# Substitutions in a nanobody designed against a bacterial ComF family protein

The target, a bacterial ComF family protein: MNLIKTLLDLIFPLECRICKKTLAAGNLTYICPECFTRIRFIKEPYCLKCGRPLRPFENRVCKNCQKEKRFFKKICSVGLYQGVMREAILLLKYQKVKALISPLGKLLLKYCQENLKMNDFDLVLPVPLYRSKRREREFNQAEVFARMIAEHYSLPLFQKNLLRIRDTRTMSGLNPEERRRNVKDAFLVKRKEEVKNRRILLIDDICTTGATVDECCKVLLTAGAKEVTILTLARTS

The starting nanobody: QVQLVETGGGLVQPGGSLRLSCTASGFTSGFYFATWYRQAPGKQRELVAVISDVLGYINYTDSVRGRFTISRDNTKNMVYLQMNSLKPEDTAVYYCNVDGDDSWGQGTQVTVSS

Computed backbone of the complex, before any changes:
């Protein structure tokens, strides 16, 4: 910990980024306990394919996943996209409240430790942003989270290979078929040799219908990847 | 289904100590946070302590701060509450909870009386 940061925390107490309540000195989580305990984490039962929460008597694979062919092996999600989780993701994504990288990244690392066999993966990749000359350096939270996971588990992460080649619109307000059209042909694998025969963990912040990650998985598998598992911070129910 | 079993309650004199234990089961993954609550006769259940090892913090209600210590053992899905300097007003049924789940155990009775 930086000595200057420690001294500033003693003089200028940190606030919870969600509710603005003053945090205890030396608190590096940026989310107070009251807000944190309102996050709704996904527990069993959930769909073995897409990770959607299930009712107690539903099939282990939800009806949508039974009917539709999906390119991903499975989608894993830490929590529901609602309440405090939703607010934290929106603050990070749109208001660039980068302090939230730490607590949200810790949730992903705990999920990996307790729910995944990380030895089953050869490569970590983020879902990419569309990059133009004007937005070449735009912050990609998925890339930051993917890097945190890759570093923690000593897994490779190859930059600038899985690319978003079309400026797709936000998924908000789109129905499932519009979401599929929005992302169709939006991704490209630049160097197939980096993904060939690899078991890939693909990282994103939010899963709704899974259309974005499924399109990413389509191009990765076409390029020769062995299988692709998705990990998101949140998903809709 | 989450299942919670509280143990370690009992009768103790003022100034005494007790250590409560909570075993959490019925899920394949761990939990992100754990809490202890207590409910005195005729009162609503109140928060006593919260712990999150993933975020590395612990918090207590003011009436127990400095006297109670919450801890957990991740390898055993166990949660503990070390209760020192017990007072008659600590008399209650104590309940643990994980991740805000709707399931509750039977609780464990703590009685502080001379």
């Amino acid at each position: 910990m930086n000595l200057i940061k420690t001294l500033l925390d003693l003089i200028f107490p940190l606030e919870c980024r969600i509710c603005k309540k003053t945090l205890a000195a030396g608190n590096l989580t940026y989310i107070c306990p009251e807000c944190f305990t309102r996050i709704r984490f996904i527990k069993e039962p959930y769909c073995l394919k897409c990770g959607r929460p299930l009712r107690p008597f539903e099939n282990r694979v939800c009806k949508n996943c039974q009917k539709e062919k999906r390119f991903f092996k499975k989608i894993c999600s830490v929590g529901l996209y609602q309440g405090v989780m939703r607010e934290a993701i929106l603050l990070l994504k749109y208001q660039k409240v980068k302090a939230l990288i730490s607590p949200l990244g810790k949730l992903l690392l705990k999920y990996c430790q307790e729910n995944l066999k990380m030895n089953d993966f050869d490569l970590v990749l983020p879902v990419p942003l569309y990059r133009s000359k004007r937005r070449e350096r735009e912050f990609n939270q998925a890339e930051v989270f993917a890097r945190m996971i890759a570093e923690h588990y000593s897994l490779p992460l190859f930059q600038k290979n899985l690319l978003r080649i079309r400026d797709t619109r936000t998924m908000s307000g789109l129905n499932p078929e519009e979401r599929r059209r929005n992302v169709k042909d939006a991704f490209l694998v630049k160097r197939k040799e980096e993904v060939k025969n690899r078991r890939i963990l693909l990282i994103d912040d939010i899963c709704t219908t899974g259309a974005t990650v499924d399109e990413c998985c389509k191009v990765l598998l076409t390029a020769g990847a062995k299988e692709v598992t998705i990990l998101t911070l949140a998903r809709t129910s | 289904q989450v299942q919670l079993v509280e143990t370690g309650g009992g009768l103790v004199q003022p100034g005494g100590s007790l250590r409560l234990s909570c075993t959490a089961s019925g899920f394949t993954s761990g939990f992100y946070f754990a809490t202890w609550y207590r409910q005195a006769p005729g009162k609503q259940r109140e928060l006593v302590a919260v712990i999150s090892d993933v975020l590395g913090y612990i918090n207590y209600t003011d009436s127990v701060r400095g006297r109670f210590t919450i801890s957990r053992d991740n390898t055993k899905n166990m949660v503990y509450l070390q209760m020192n300097s017990l007072k008659p007003e600590d008399t209650a049924v104590y309940y643990c909870n994980v991740d805000g789940d709707d399931s509750w155990g039977q609780g464990t009775q703590v009685t502080v009386s001379s």

Numbering runs sequentially along each chain, without an antibody scheme. All structures were computer models, and the binding effects were predicted from them, not measured.

The target site included a helical stretch around Pro33, Phe36 and Thr37, a loop from Arg40 to Glu44, and a helical face bearing Pro103, Lys106, Leu107 and Lys110. The nanobody met it mainly through CDR1 and CDR2, while Asp99 in CDR3 formed a salt bridge with target Lys43.

## 1. Leu55→Glu

Binder Leu55, in CDR2, lay against target Thr29, Phe36, Pro103 and Lys106. The Leu55→Glu variant was predicted to leave the nanobody far less able to bind. No reliable pose emerged, so new contacts could not be read. A carboxylate is probably costly to bury in this largely nonpolar patch, even with a lysine nearby.

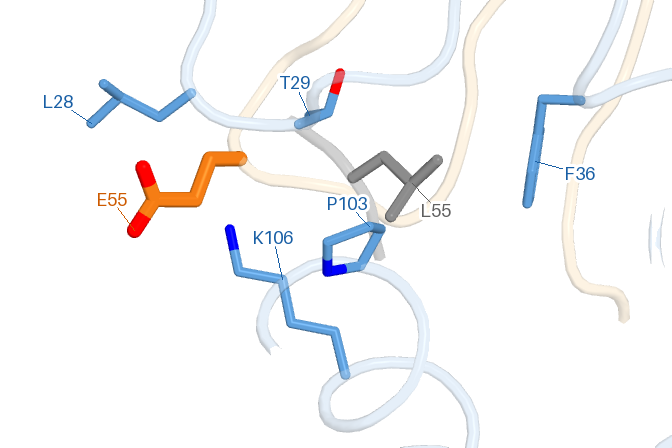
Leu55→Glu laid onto the earlier pose, with the old side chain gray, the new one orange, and target residues including Phe36, Pro103 and Lys106 blue. Throughout, dashed lines are the polar contacts of just the one model drawn; a bond that most other predictions lack is treated as absent in the text.

## 2. Leu55→Phe

The same leucine, beside target Phe36 and Pro103, became aromatic. The computed verdict was reduced binding. Phenylalanine kept all of leucine's partners and also reached target Leu107. An added contact was thus no guarantee of a gain, and the rigid ring may have fitted less comfortably than a branched chain.

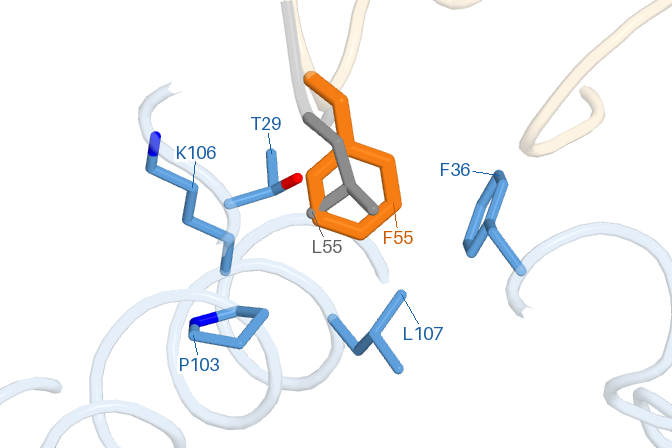
Leu55→Phe among target Thr29, Phe36, Pro103, Lys106 and Leu107.

## 3. Ser29→Asn

Binder Ser29, in CDR1, only grazed target Lys43, Glu114 and Asn115. The mutant was predicted to engage the target about as tightly as the working design, and was not kept. Asn29 rested against target Asn115 and hydrogen-bonded to it, but such a bond may merely replace one made with water.

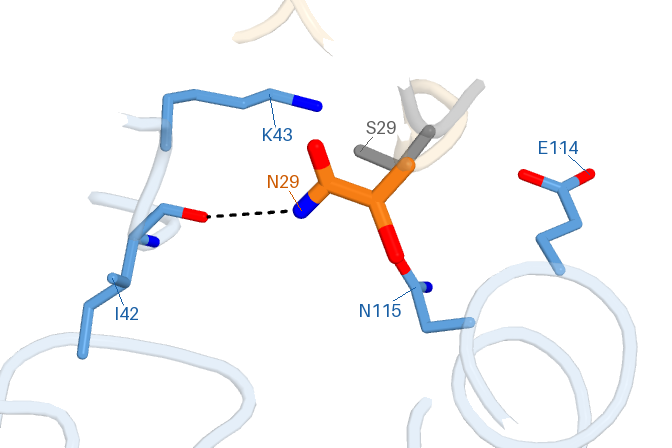
Ser29→Asn near target Lys43, Glu114 and Asn115.

## 4. Val50→Ile

Binder Val50, in CDR2, made marginal contact with target Thr37. In the model, Val50→Ile left complex formation essentially unaffected, so valine stayed. Isoleucine sat more fully against Thr37, but one extra methylene apparently added too little to matter.

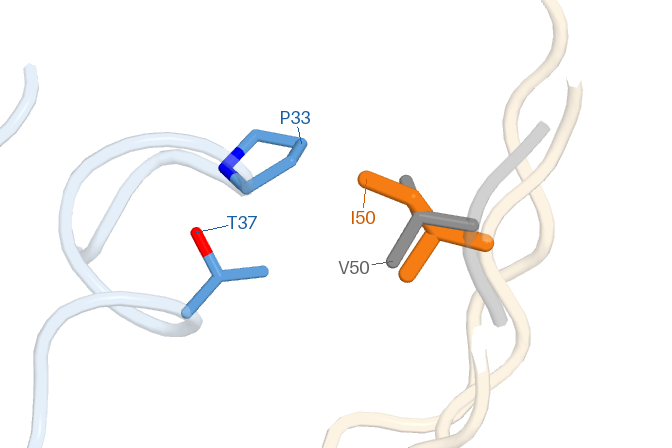
Val50→Ile beside target Pro33 and Thr37.

## 5. Asn59→Phe

Binder Asn59, in CDR2, just brushed target Pro33. The Asn59→Phe variant was expected to bind better, and it became the working design.

Phe59 settled against Pro33, and the favorable pairing of aromatic and proline rings plausibly contributed. Elsewhere, binder Phe27 met target Lys43, binder Val50 met target Thr37, and binder Tyr32 hydrogen-bonded to the backbone of target Leu107. Target Lys110 lost both its salt bridge with binder Asp53 and its closeness to the like-charged binder Arg72, so the gain may not have been purely local.

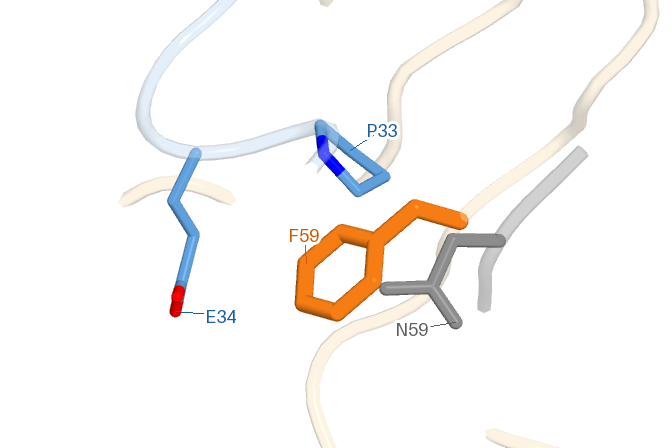
Asn59→Phe next to target Pro33 and Glu34.

## 6. Phe33→Asn

Binder Phe33, in CDR1, touched target Phe36, Thr37 and Phe41. The predicted verdict was improved binding, and Asn33 joined Phe59 in the working design.

Asparagine retained only the Phe36 contact, and a hydrogen bond from binder Ser29 to target Asn115 disappeared. These losses do not explain the gain, though the ring may have been crowding the interface.

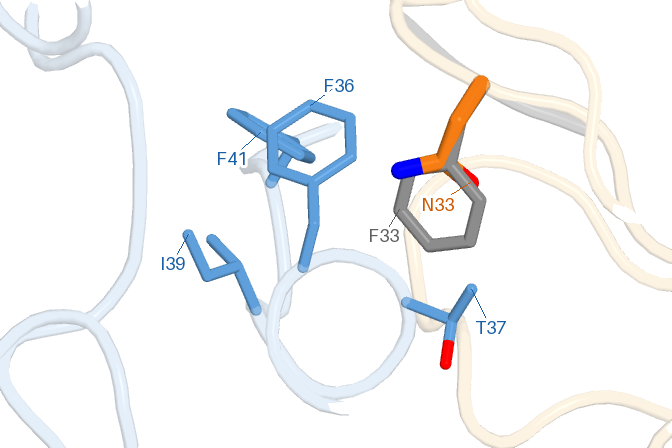
Phe33→Asn near target Phe36, Thr37 and Phe41.

## 7. Leu55→Ala

In the working design, binder Leu55 rested on target Thr29, Phe36 and Pro103. With alanine there, the nanobody was predicted to engage the target far less tightly, and no trustworthy pose was found. A methyl group probably left the patch unfilled. Together with glutamate and phenylalanine, this suggested a need for nonpolar bulk of about leucine's size and shape.

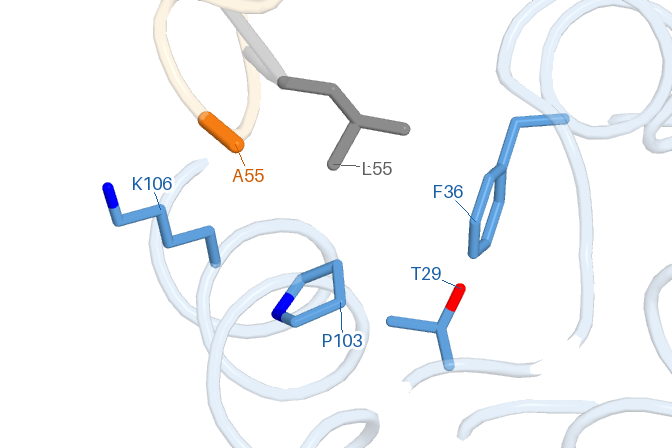
Leu55→Ala with target Thr29, Phe36, Pro103 and Lys106.

## 8. Val54→Gln

Binder Val54, in CDR2, sat against target Lys106, Leu107 and Lys110. According to the prediction, Val54→Gln strongly disfavored complex formation. The model could not place this mutant reliably. Lysines have nonpolar stems, and together with Leu107 these probably suited compact valine better than a longer, polar amide.

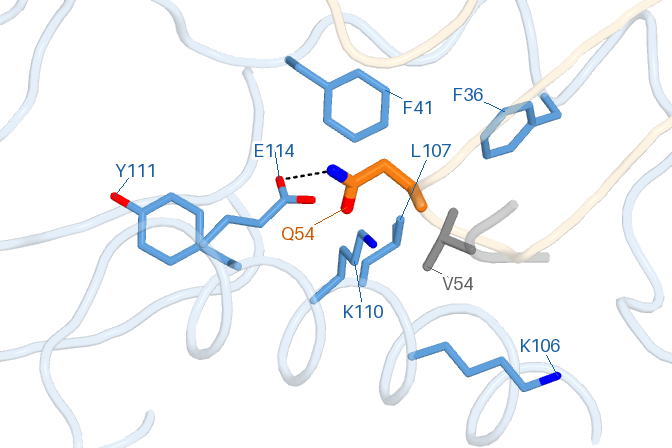
Val54→Gln near target residues including Lys106, Leu107 and Lys110.

## 9. Phe27→Tyr

Binder Phe27, in CDR1, leaned on target Lys43. The tyrosine variant was predicted to be less able to bind. Its ring still met Lys43, but binder Val2 no longer did, and the backbones of binder Gln1 and Thr28 lost hydrogen bonds to target Glu44. The added hydroxyl may have shifted the N-terminus and the start of CDR1.

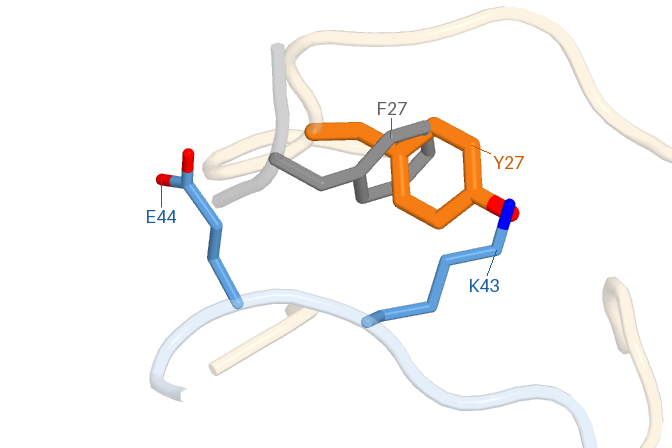
Phe27→Tyr beside target Lys43 and Glu44.

## 10. Phe27→Ala

Here the binder ring lying against target Lys43 was removed altogether. The modelled verdict was reduced binding. Ala27 made no lasting contact, binder Thr28 lost its hydrogen bonds to target Glu44, and binder Tyr32 lost its bond to the target Leu107 backbone. Both substitutions at this position disturbed Thr28, suggesting that phenylalanine helped position CDR1.

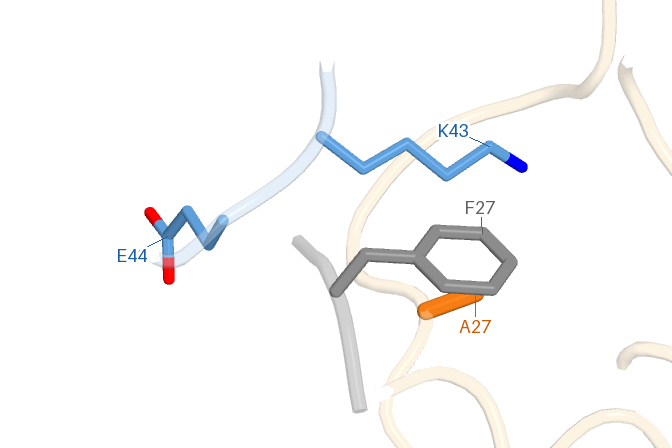
Phe27→Ala beside target Lys43 and Glu44.

## 11. Val54→Trp

Binder Val54, next to target Lys106, Leu107 and Lys110, was exchanged for the largest side chain. This mutant was computed to engage the target less tightly than the working design.

Trp54 kept Leu107 but traded the lysines for target Phe36 and Pro103. Binder Asn33 moved from target Phe36 to Thr37, hydrogen-bonding to its backbone, and binder Tyr32 bonded to the target Tyr111 backbone. Binder Thr35 and Leu47 lost touch with target Thr37 and Glu34, respectively. Tryptophan's nonpolar surface may explain why it fared less badly than glutamine, but its bulk apparently displaced the fit.

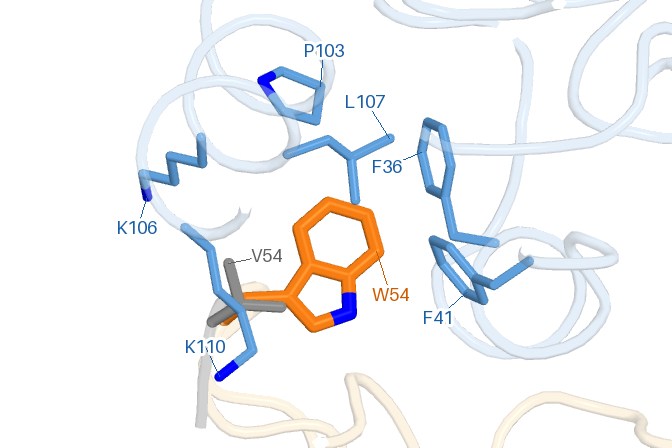
Val54→Trp among target residues including Phe36, Pro103 and Leu107.

## 12. Phe59→Leu

Binder Phe59 covered target Pro33 and Glu34. Phe59→Leu was expected to disfavor complex formation. Leucine kept both partners, and binder Tyr32 and Tyr57 gained hydrogen bonds to the backbone at target Tyr111 and Pro33, respectively. However, binder Asn33 and Ser52 lost target Phe36, and binder Leu55 lost target Thr29. Since phenylalanine outperformed both asparagine and leucine, its flat ring probably mattered beyond hydrophobicity alone.

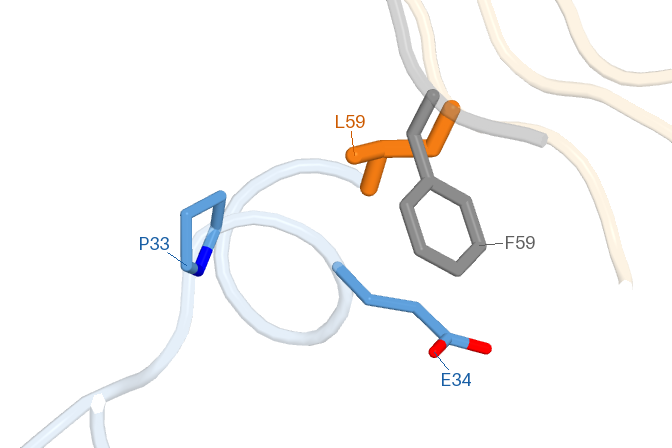
Phe59→Leu at target Pro33 and Glu34.

## 13. Tyr57→Leu

Binder Tyr57, in CDR2, contacted target Thr29 and Pro33. The leucine variant was predicted to be about as able to bind, and was not adopted. Leu57 retained only Pro33, suggesting that neither the aromatic ring nor its Thr29 contact was essential.

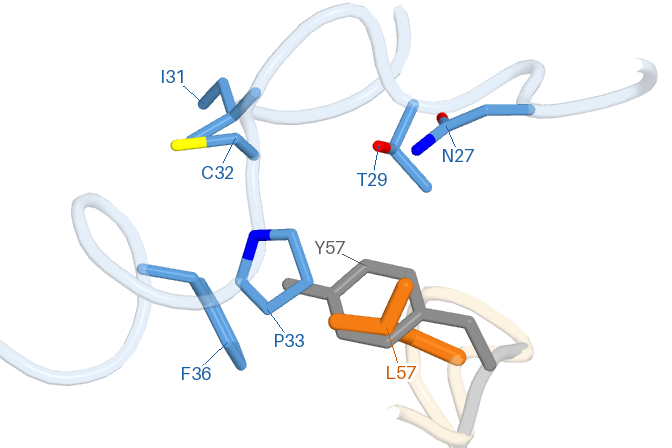
Tyr57→Leu near target residues including Thr29, Pro33 and Phe36.

## 14. Asp101→Thr

Binder Asp101, in CDR3, had only a glancing contact with target Arg40. The computed verdict was improved binding, and Thr101 entered the working design. Threonine made no persistent target contact, so the contacts offer no explanation. Removing a charge between binder Asp99 and Asp102 might have eased repulsion within the loop.

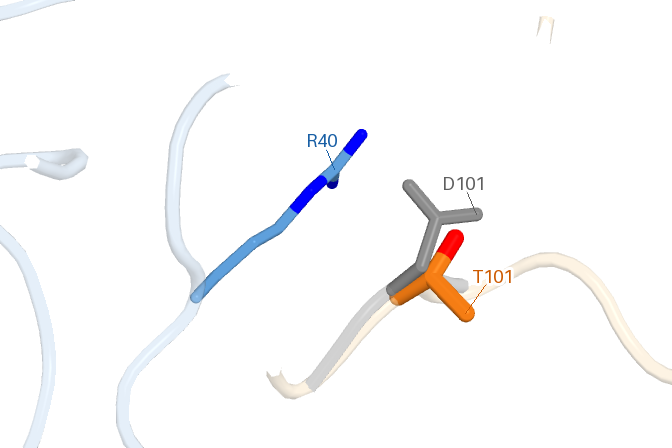
Asp101→Thr near target Arg40.

## 15. Gly56→Asp

Binder Gly56, in CDR2, had no regular contact with the target. The mutant was predicted to bind about as tightly as the working design, so glycine remained. Asp56 also stayed clear of the target, and its charge was presumably accommodated by solvent.

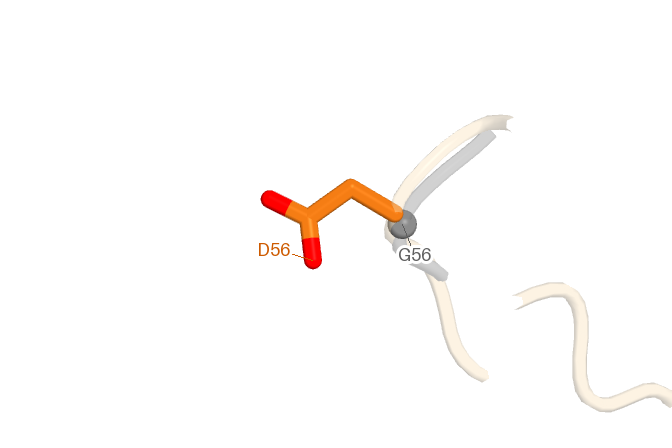
Gly56→Asp, with no target residue close enough to be drawn.

## The final design and what the target wants

The best design carried Phe33→Asn/Asn59→Phe/Asp101→Thr and was predicted to bind far better than the starting nanobody, with a confidently modelled interface.

Its sequence: QVQLVETGGGLVQPGGSLRLSCTASGFTSGFYNATWYRQAPGKQRELVAVISDVLGYIFYTDSVRGRFTISRDNTKNMVYLQMNSLKPEDTAVYYCNVDGTDSWGQGTQVTVSS

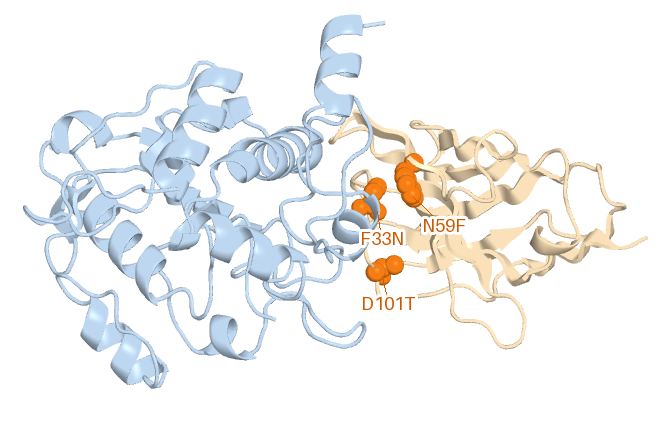
The final complex, with the target pale blue, the binder pale orange and the side chains that differ from the start as orange spheres.

The predictions favored a closely fitted, nonpolar CDR2: compact valine at binder position 54 against target Lys106, Leu107 and Lys110, leucine at 55 against target Phe36 and Pro103, and phenylalanine at 59 over target Pro33. In CDR1, they favored phenylalanine at 27 beside target Lys43 and asparagine over phenylalanine at 33. In CDR3, threonine was preferred to aspartate at 101.

Other modelled contacts were never tested by substitution. Binder Tyr32 lay against target Phe41, Val78, Leu107 and Lys110, and binder Thr28 hydrogen-bonded to target Glu44. Binder Asp99 and Asp102 formed salt bridges with target Lys43 and Arg40, respectively.

Binder positions 29, 50, 56 and 57 tolerated the substitutions tried. The predictions argued most strongly against glutamine at 54 and glutamate or alanine at 55. They also disfavored large rings at either position and the replacements tried for Phe27 and Phe59.